Designing a minibinder against the molybdate-binding protein ModA

The chemical problem at this site on ModA, the periplasmic molybdenum-binding protein of an ABC transporter from Pseudomonadota, is to cover a mixed surface. The edge of a β-sheet lies beside a helix bearing aromatic side chains, with charged and polar groups around both. A binder has to bury the nonpolar parts while supplying partners for the polar groups it takes out of water.

The target sequence is: MRSKTPFFIALLFISLPLQAERINVAVASNFSPVMKQLIALYEQQSEHQVTLISGSTGKLYAQILNGAPFDAFFAADSLRPQKLENKKHIVPASRFTYAIGKIVLWSPDASLVDKQGQIIQAMTFQHLAIANPKLAPYGRAAQQVIESKGVWKQLQSKIVRGENIGHTYHFVKSGNAALGFIALSQIKADKTINQGSYWLAPDTLYDPIEQQAVQLSNTVAASDFFGFVQTQAAEQVIRDFGYDVR

The starting binder, 71 residues long, is: MTVEERMEEYADEIFEEIAQELKNDPAIEDYVKFVQLLDDGTLIYYILVLINGIEYKIIIYIQFDPDDVDQ

The two are predicted to dock like this:
């Protein structure tokens, strides 16, 4: 005689949460190494997956205005996040400062860049790489540092301009320019190199790089990720890469 | 607008045209591009392209002669 089995509820309810959602995160290229580590940490504790789209702040901003389907935007400035807020393109009240960036003059050559950055006035190089000041806040910061040394005009014919700070790091690392202005975080993130040589430009030489983020979509997955990056664990990762966090 | 400012705008326009061609080539896995404007008005583009895991460097020179009235 077979016993009756009231097996009708538990199996049906377990099958519902099969869809991992994909969260599209636009990130300023200086923060890409940190964001990769934040994503790895987030994905260990979440069923959601994050797609990282890296670029200059200005170019990512233009893509957002043109309808790119980003869920969050991590800028290298405060201006573009504020413009998005004013245009009502963001989840209300989501704008915050997630990091304060540091700019360095860097070379993979351990002997090239002195700790006072005197090489920028000596001009004993053929190419100095920067991100485009019109598109990238780190490019504007590089211009401000060079202007503070009084050599902006004199360096114009030696400056090579790229799309973003990630491309600038690659161009210098591959030997295509002897040195360049990059984010301190890029050196700290790259385990494949010796540190080379760098000058940490004093923060009095450029406007603070207040890096702000906004949430762009109202999905539960986007809100979950956006909340995760504000946790103390996430902030510690950000500090470990050479940023300040408020 | 100064001549230098106009040359920078032209450099940016060509820079974007190069980007469109690189994005449309399926053999190119990734690319990096830089531009330099020399004192004599020469534009130099440095383009690193990744094809089958090998990085190639392309250099494009564009020179303008502002006093070419002999032509």

All structures and binding effects described here come from computation rather than measurement. Each trial makes one change to the baseline, the best design so far, and is compared with it.

In the starting model, the binder's first strand meets the target's sheet through a backbone hydrogen bond from V35 to target R161. Beside it, binder F34 lies between the target's strand (V160, R161, G162) and helix (H167, T168, F171). The binder's second and third strands and its first helix supply the surrounding contacts.

1. The V69D variant's predicted affinity for the target is maintained. Position 69, in the binder's second helix, makes no lasting contact with the target as either valine or aspartate. The added charge apparently has nothing there to attract or repel, and the baseline keeps valine.

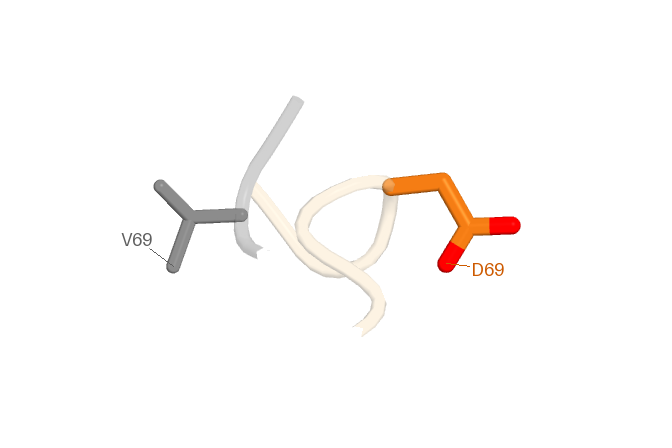
V69D, with no target residue near enough to draw; in the close-ups the old side chain is gray, the new one orange and target residues blue. Here and below, any dashes link polar atoms that lie close in one sampled model; some don't hold up in repeat predictions, and the text doesn't count them.

2. What K57E does to predicted binding is reduce it sharply. In the binder's third strand, lysine packs against N176, on a target loop, and hydrogen-bonds to it, whereas glutamate only grazes it. The change reverses the charge and replaces a long hydrogen-bond donor with a shorter acceptor, which probably explains the loss. An unfavorable approach of binder K23 to target K59 also disappears, without rescuing the variant. Lysine stays.

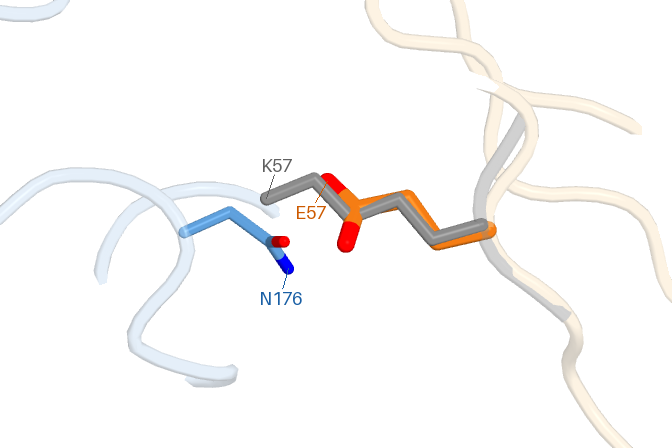
K57E beside target N176.

3. Here L48M lowers predicted binding. Leucine, in the binder's second strand, packs against target F171 and N176; methionine keeps only the contact with F171. Both side chains are hydrophobic, so the likely difference is shape, with branched leucine filling this space better than a flexible, unbranched chain. The change is dropped.

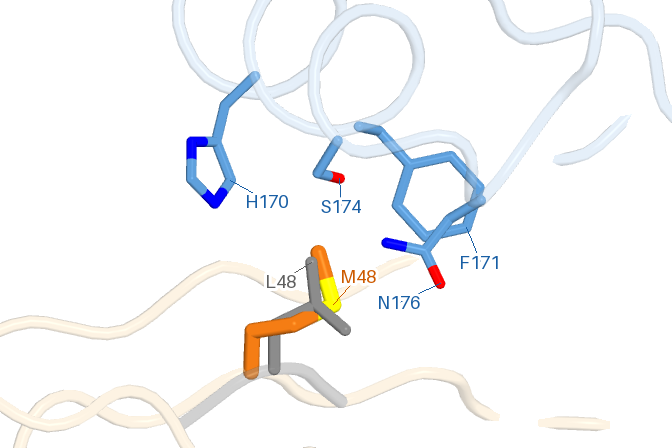
L48M with target H170, F171, S174 and N176.

4. L48F, applied to this binder, yields a much looser predicted binder. The variant cannot be placed on the target with confidence, so its contacts cannot be compared with those of leucine. A rigid aromatic ring may be too bulky for the space beside target F171 and N176, but that remains conjecture. Leucine is retained.

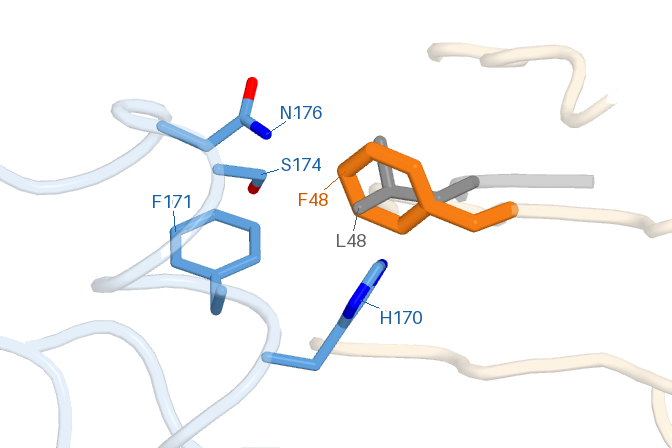
L48F with target H170, F171, S174 and N176.

5. The E55Y variant's predicted affinity falls steeply. Glutamate, in the binder's third strand, hydrogen-bonds to H170 on the target's helix, while tyrosine merely packs against it. The binder's first helix also changes partners: D12 loses its salt bridge to target K134, E8 takes it up, and F15 no longer rests on target G162. Packing against this histidine seems a poor substitute for a carboxylate's hydrogen bond, and the baseline stands.

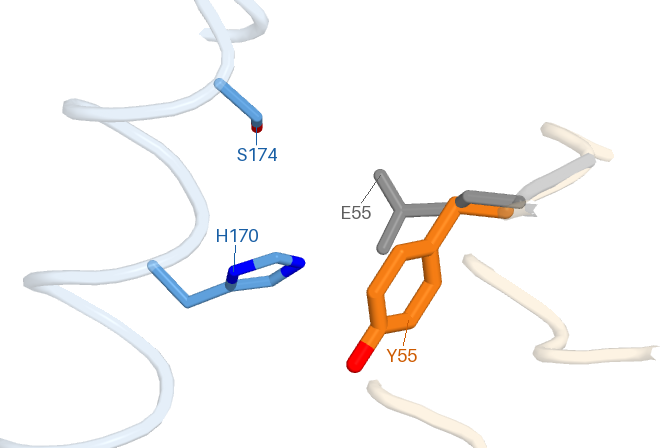
E55Y near target H170 and S174.

6. E16D does essentially nothing to predicted binding. Glutamate, in the binder's first helix, forms a salt bridge with target K59, which the shorter aspartate does not sustain. The like-charge approach of binder K23 to K59 goes as well. Either the two effects cancel or the bridge is worth little, as is common for ion pairs exposed to water. The baseline keeps glutamate.

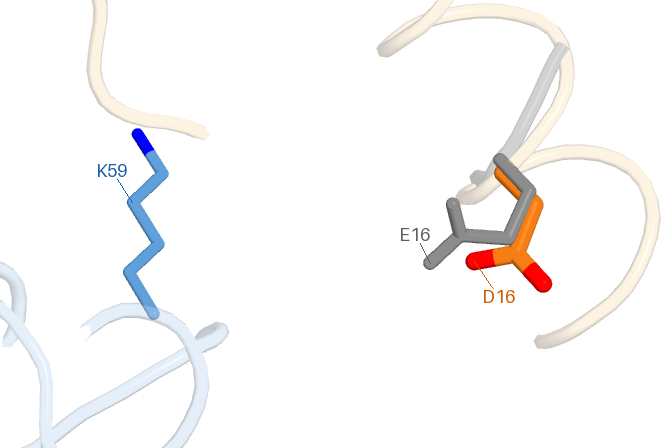
E16D near target K59.

7. Here L48Q greatly lowers predicted binding. As with phenylalanine, the modelled placement is too uncertain to interpret. Glutamine would bring a polar amide to the spot where leucine covers target F171, a plausible penalty. Together, the three substitutions suggest that position 48 needs both a nonpolar surface and leucine's compact shape, and leucine remains.

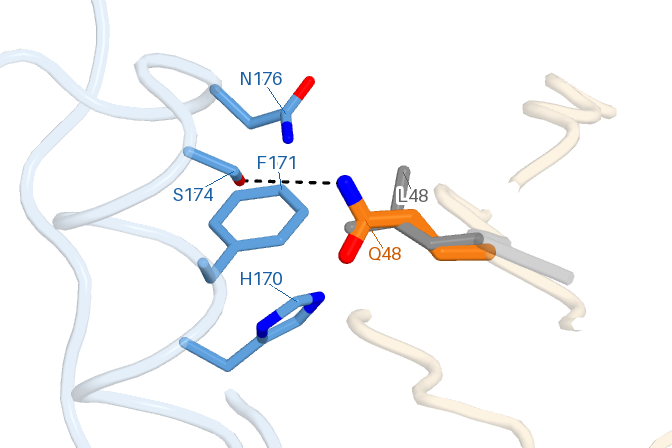
L48Q with target H170, F171, S174 and N176.

8. F34Y yields a looser predicted binder. The ring, on the binder's first strand, still packs against target V160, R161, G162, H167 and F171. It gains a hydrogen bond to the backbone of H167 but loses contact with T168, and the binder's first helix trades contacts as in trial 5. The hydroxyl probably crowds a pocket that phenylalanine already fills, so a new hydrogen bond need not be a net gain. Phenylalanine stays.

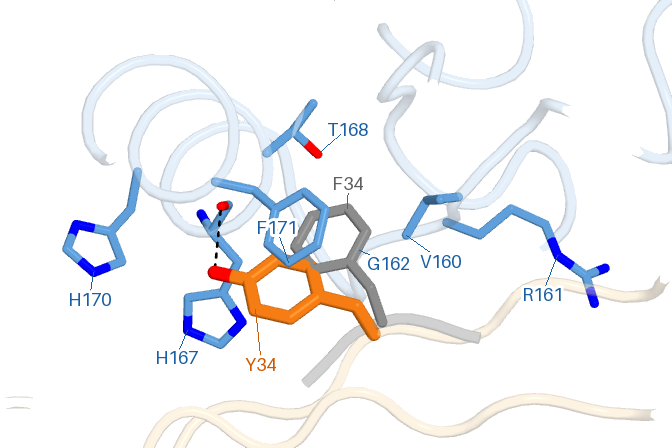
F34Y among target V160, R161, G162, H167, T168, H170 and F171.

9. The K57M variant's predicted affinity decreases greatly. Methionine preserves the packing against target N176 but not the hydrogen bond. Binder E55 gains packing against target H170, while binder D12 and F15 lose their contacts with target K134 and G162. Read alongside K57E, this suggests that lysine's terminal amine matters, as a donor, a positive charge or both, and that a chain of similar length is not enough. The change is not kept.

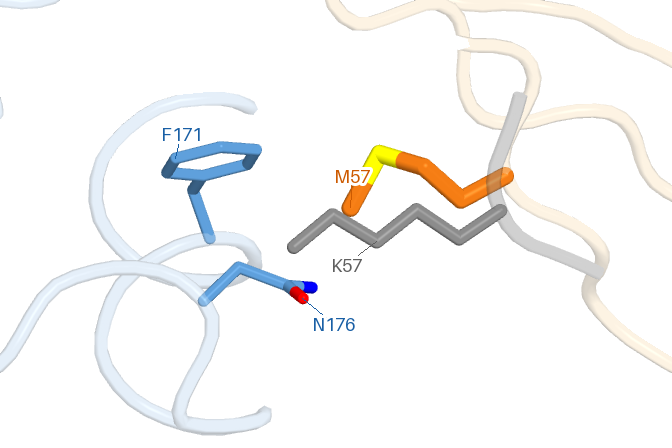
K57M with target F171 and N176.

10. What E55D does to predicted binding is reduce it. Aspartate still hydrogen-bonds to target H170, but binder V32 stops packing against that histidine, and binder D12 and F15 again lose their partners. A shorter side chain may be able to keep the bond only by shifting the binder. Aspartate fares better than tyrosine did, suggesting that both the carboxylate and its reach count. Glutamate is retained.

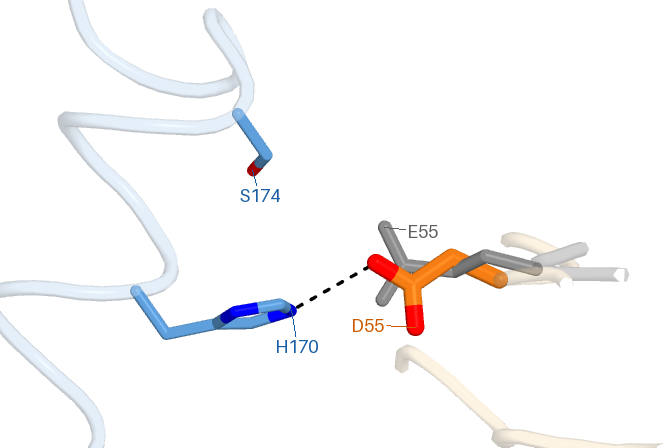
E55D near target H170 and S174.

11. Here E8D raises predicted binding. In the baseline, this glutamate in the binder's first helix only brushes target Q156 and R161. Aspartate forms salt bridges with target K134 and R161, along with a hydrogen bond to R161 that involves the backbone, and binder D12 gains a hydrogen bond to target N132. The charge is unchanged, so the benefit probably comes from geometry: the shorter, less flexible side chain holds its carboxylate where the basic groups can share it. The E8D variant becomes the baseline.

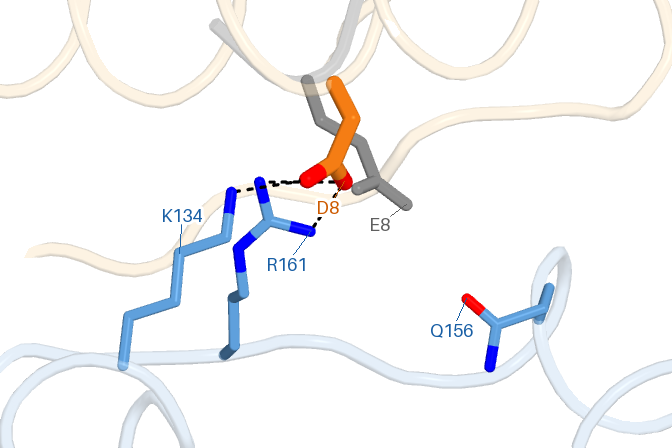
E8D with target K134, Q156 and R161.

12. K33L, applied to this baseline, yields a tighter predicted binder. Lysine, in the binder's first strand, forms a salt bridge with target E163; leucine gives that up and makes only light contact with target R161, G162, E163 and H167. Nearby, however, binder Y31 now hydrogen-bonds to E163 and packs against both E163 and H167. The gain is therefore likely to be indirect, with removal of the lysine freeing E163 for a partner that also buries surface. K33L joins E8D in the baseline.

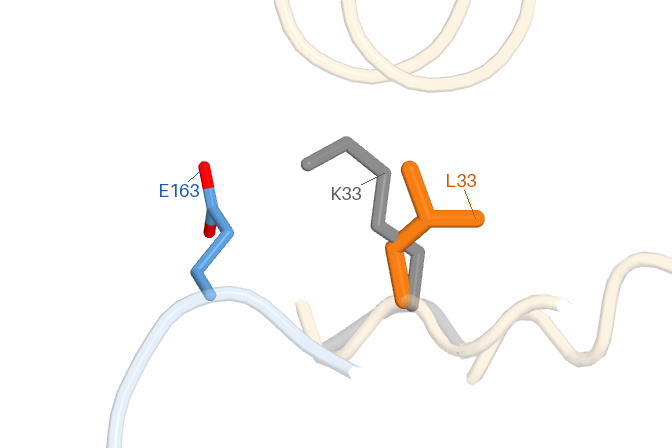
K33L beside target E163.

13. The E13R variant's predicted affinity is about unchanged. Neither side chain at this position in the binder's first helix stays in contact with the target. Even a charge reversal next to D12 is tolerated, presumably because it faces solvent. The baseline keeps glutamate.

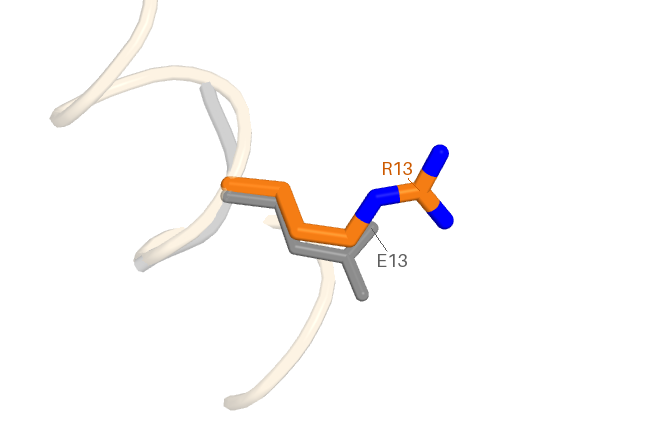
E13R, with no target residue near enough to draw.

14. L38V has essentially no effect on predicted binding. On the binder's first strand, leucine and valine alike only skim target S157. With so little surface buried against the target, there is probably little to lose by shortening the side chain. The change is not carried forward.

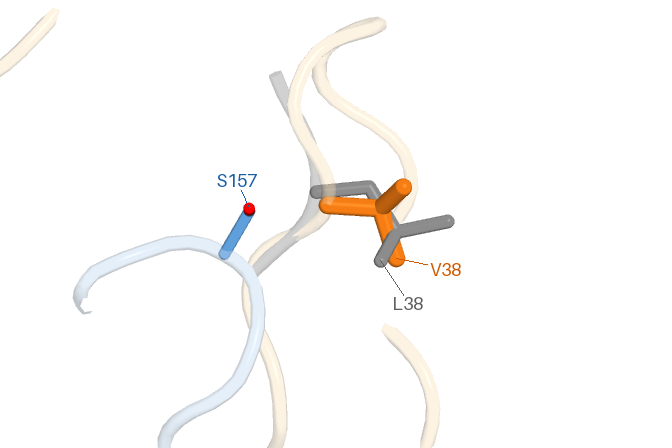
L38V near target S157.

15. Here V32G lowers predicted binding. Valine, also on the binder's first strand, packs against target H167 and H170, whereas glycine keeps only a faint contact with H167. Binder D8 loses its backbone hydrogen bond to target R161, and binder D12 and Q36 lose their hydrogen bonds to target N132 and H127. A new salt bridge from binder K23 to target E163 does not compensate. Glycine removes packing surface and probably loosens the strand, so valine stays.

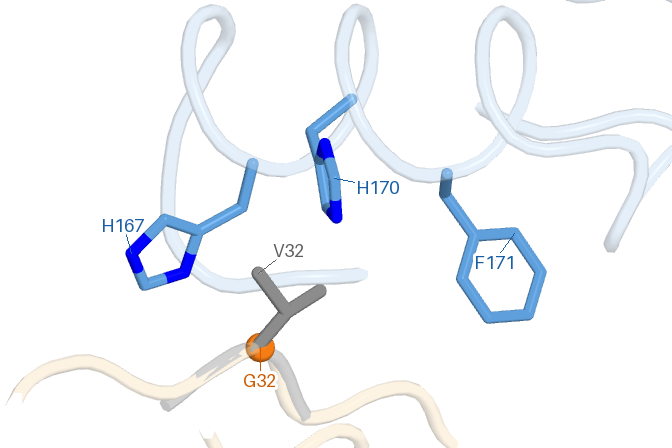
V32G with target H167, H170 and F171.

16. L37I yields a binder predicted to be equivalent to the baseline. Leucine, on the binder's first strand, lightly touches target Q156 and S157, and isoleucine adds a similarly slight contact with R161. At this margin of the interface, the branching of the side chain seems to matter little. Leucine is kept.

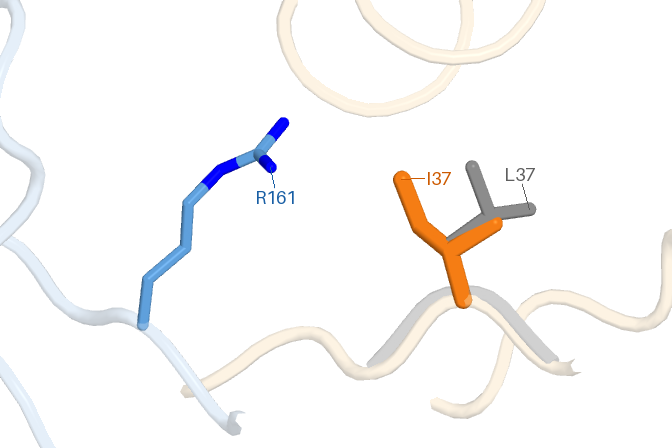
L37I near target R161.

The best design overall carries E8D and K33L. It is predicted to bind far better than the starting design, and its interface is modelled with confidence.

Its sequence is: MTVEERMDEYADEIFEEIAQELKNDPAIEDYVLFVQLLDDGTLIYYILVLINGIEYKIIIYIQFDPDDVDQ

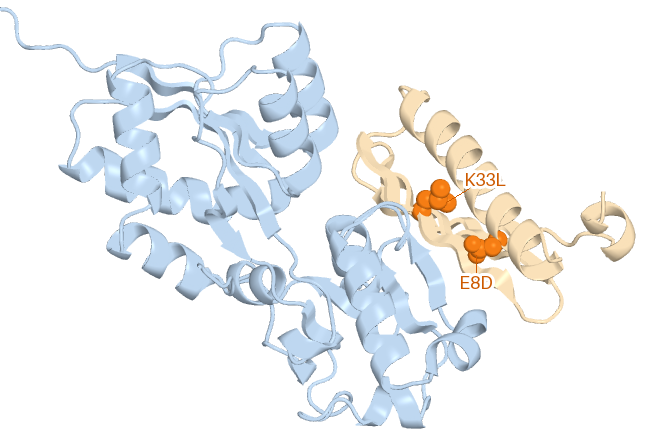
The final complex, with the target pale blue, the binder pale orange and the side chains changed from the start as orange spheres.

Against this target, the predictions favor a strand that pairs with the backbone of R161 and presents closely fitted nonpolar side chains. The binder needs phenylalanine at 34, between the target's sheet and helix, valine at 32 against H167 and H170, and leucine at 48 against F171 and N176. Binder Q36 and Y46 hydrogen-bond to target H127, and F15 packs against G162 and E163, although these positions were not varied.

Around that core, the predictions favor polar groups with suitable reach: glutamate at 55 for target H170, lysine at 57 for target N176, and aspartate at 8, alongside D12, for target K134 and R161. Leucine is preferred to lysine at 33, apparently because binder Y31 can then engage target E163. Binder positions 13, 16, 37, 38 and 69 tolerate the substitutions tried. The changes to avoid are adding a hydroxyl at 34, removing the side chain at 32, altering the shape or polarity at 48, shortening or replacing the acid at 55, and losing the amine at 57.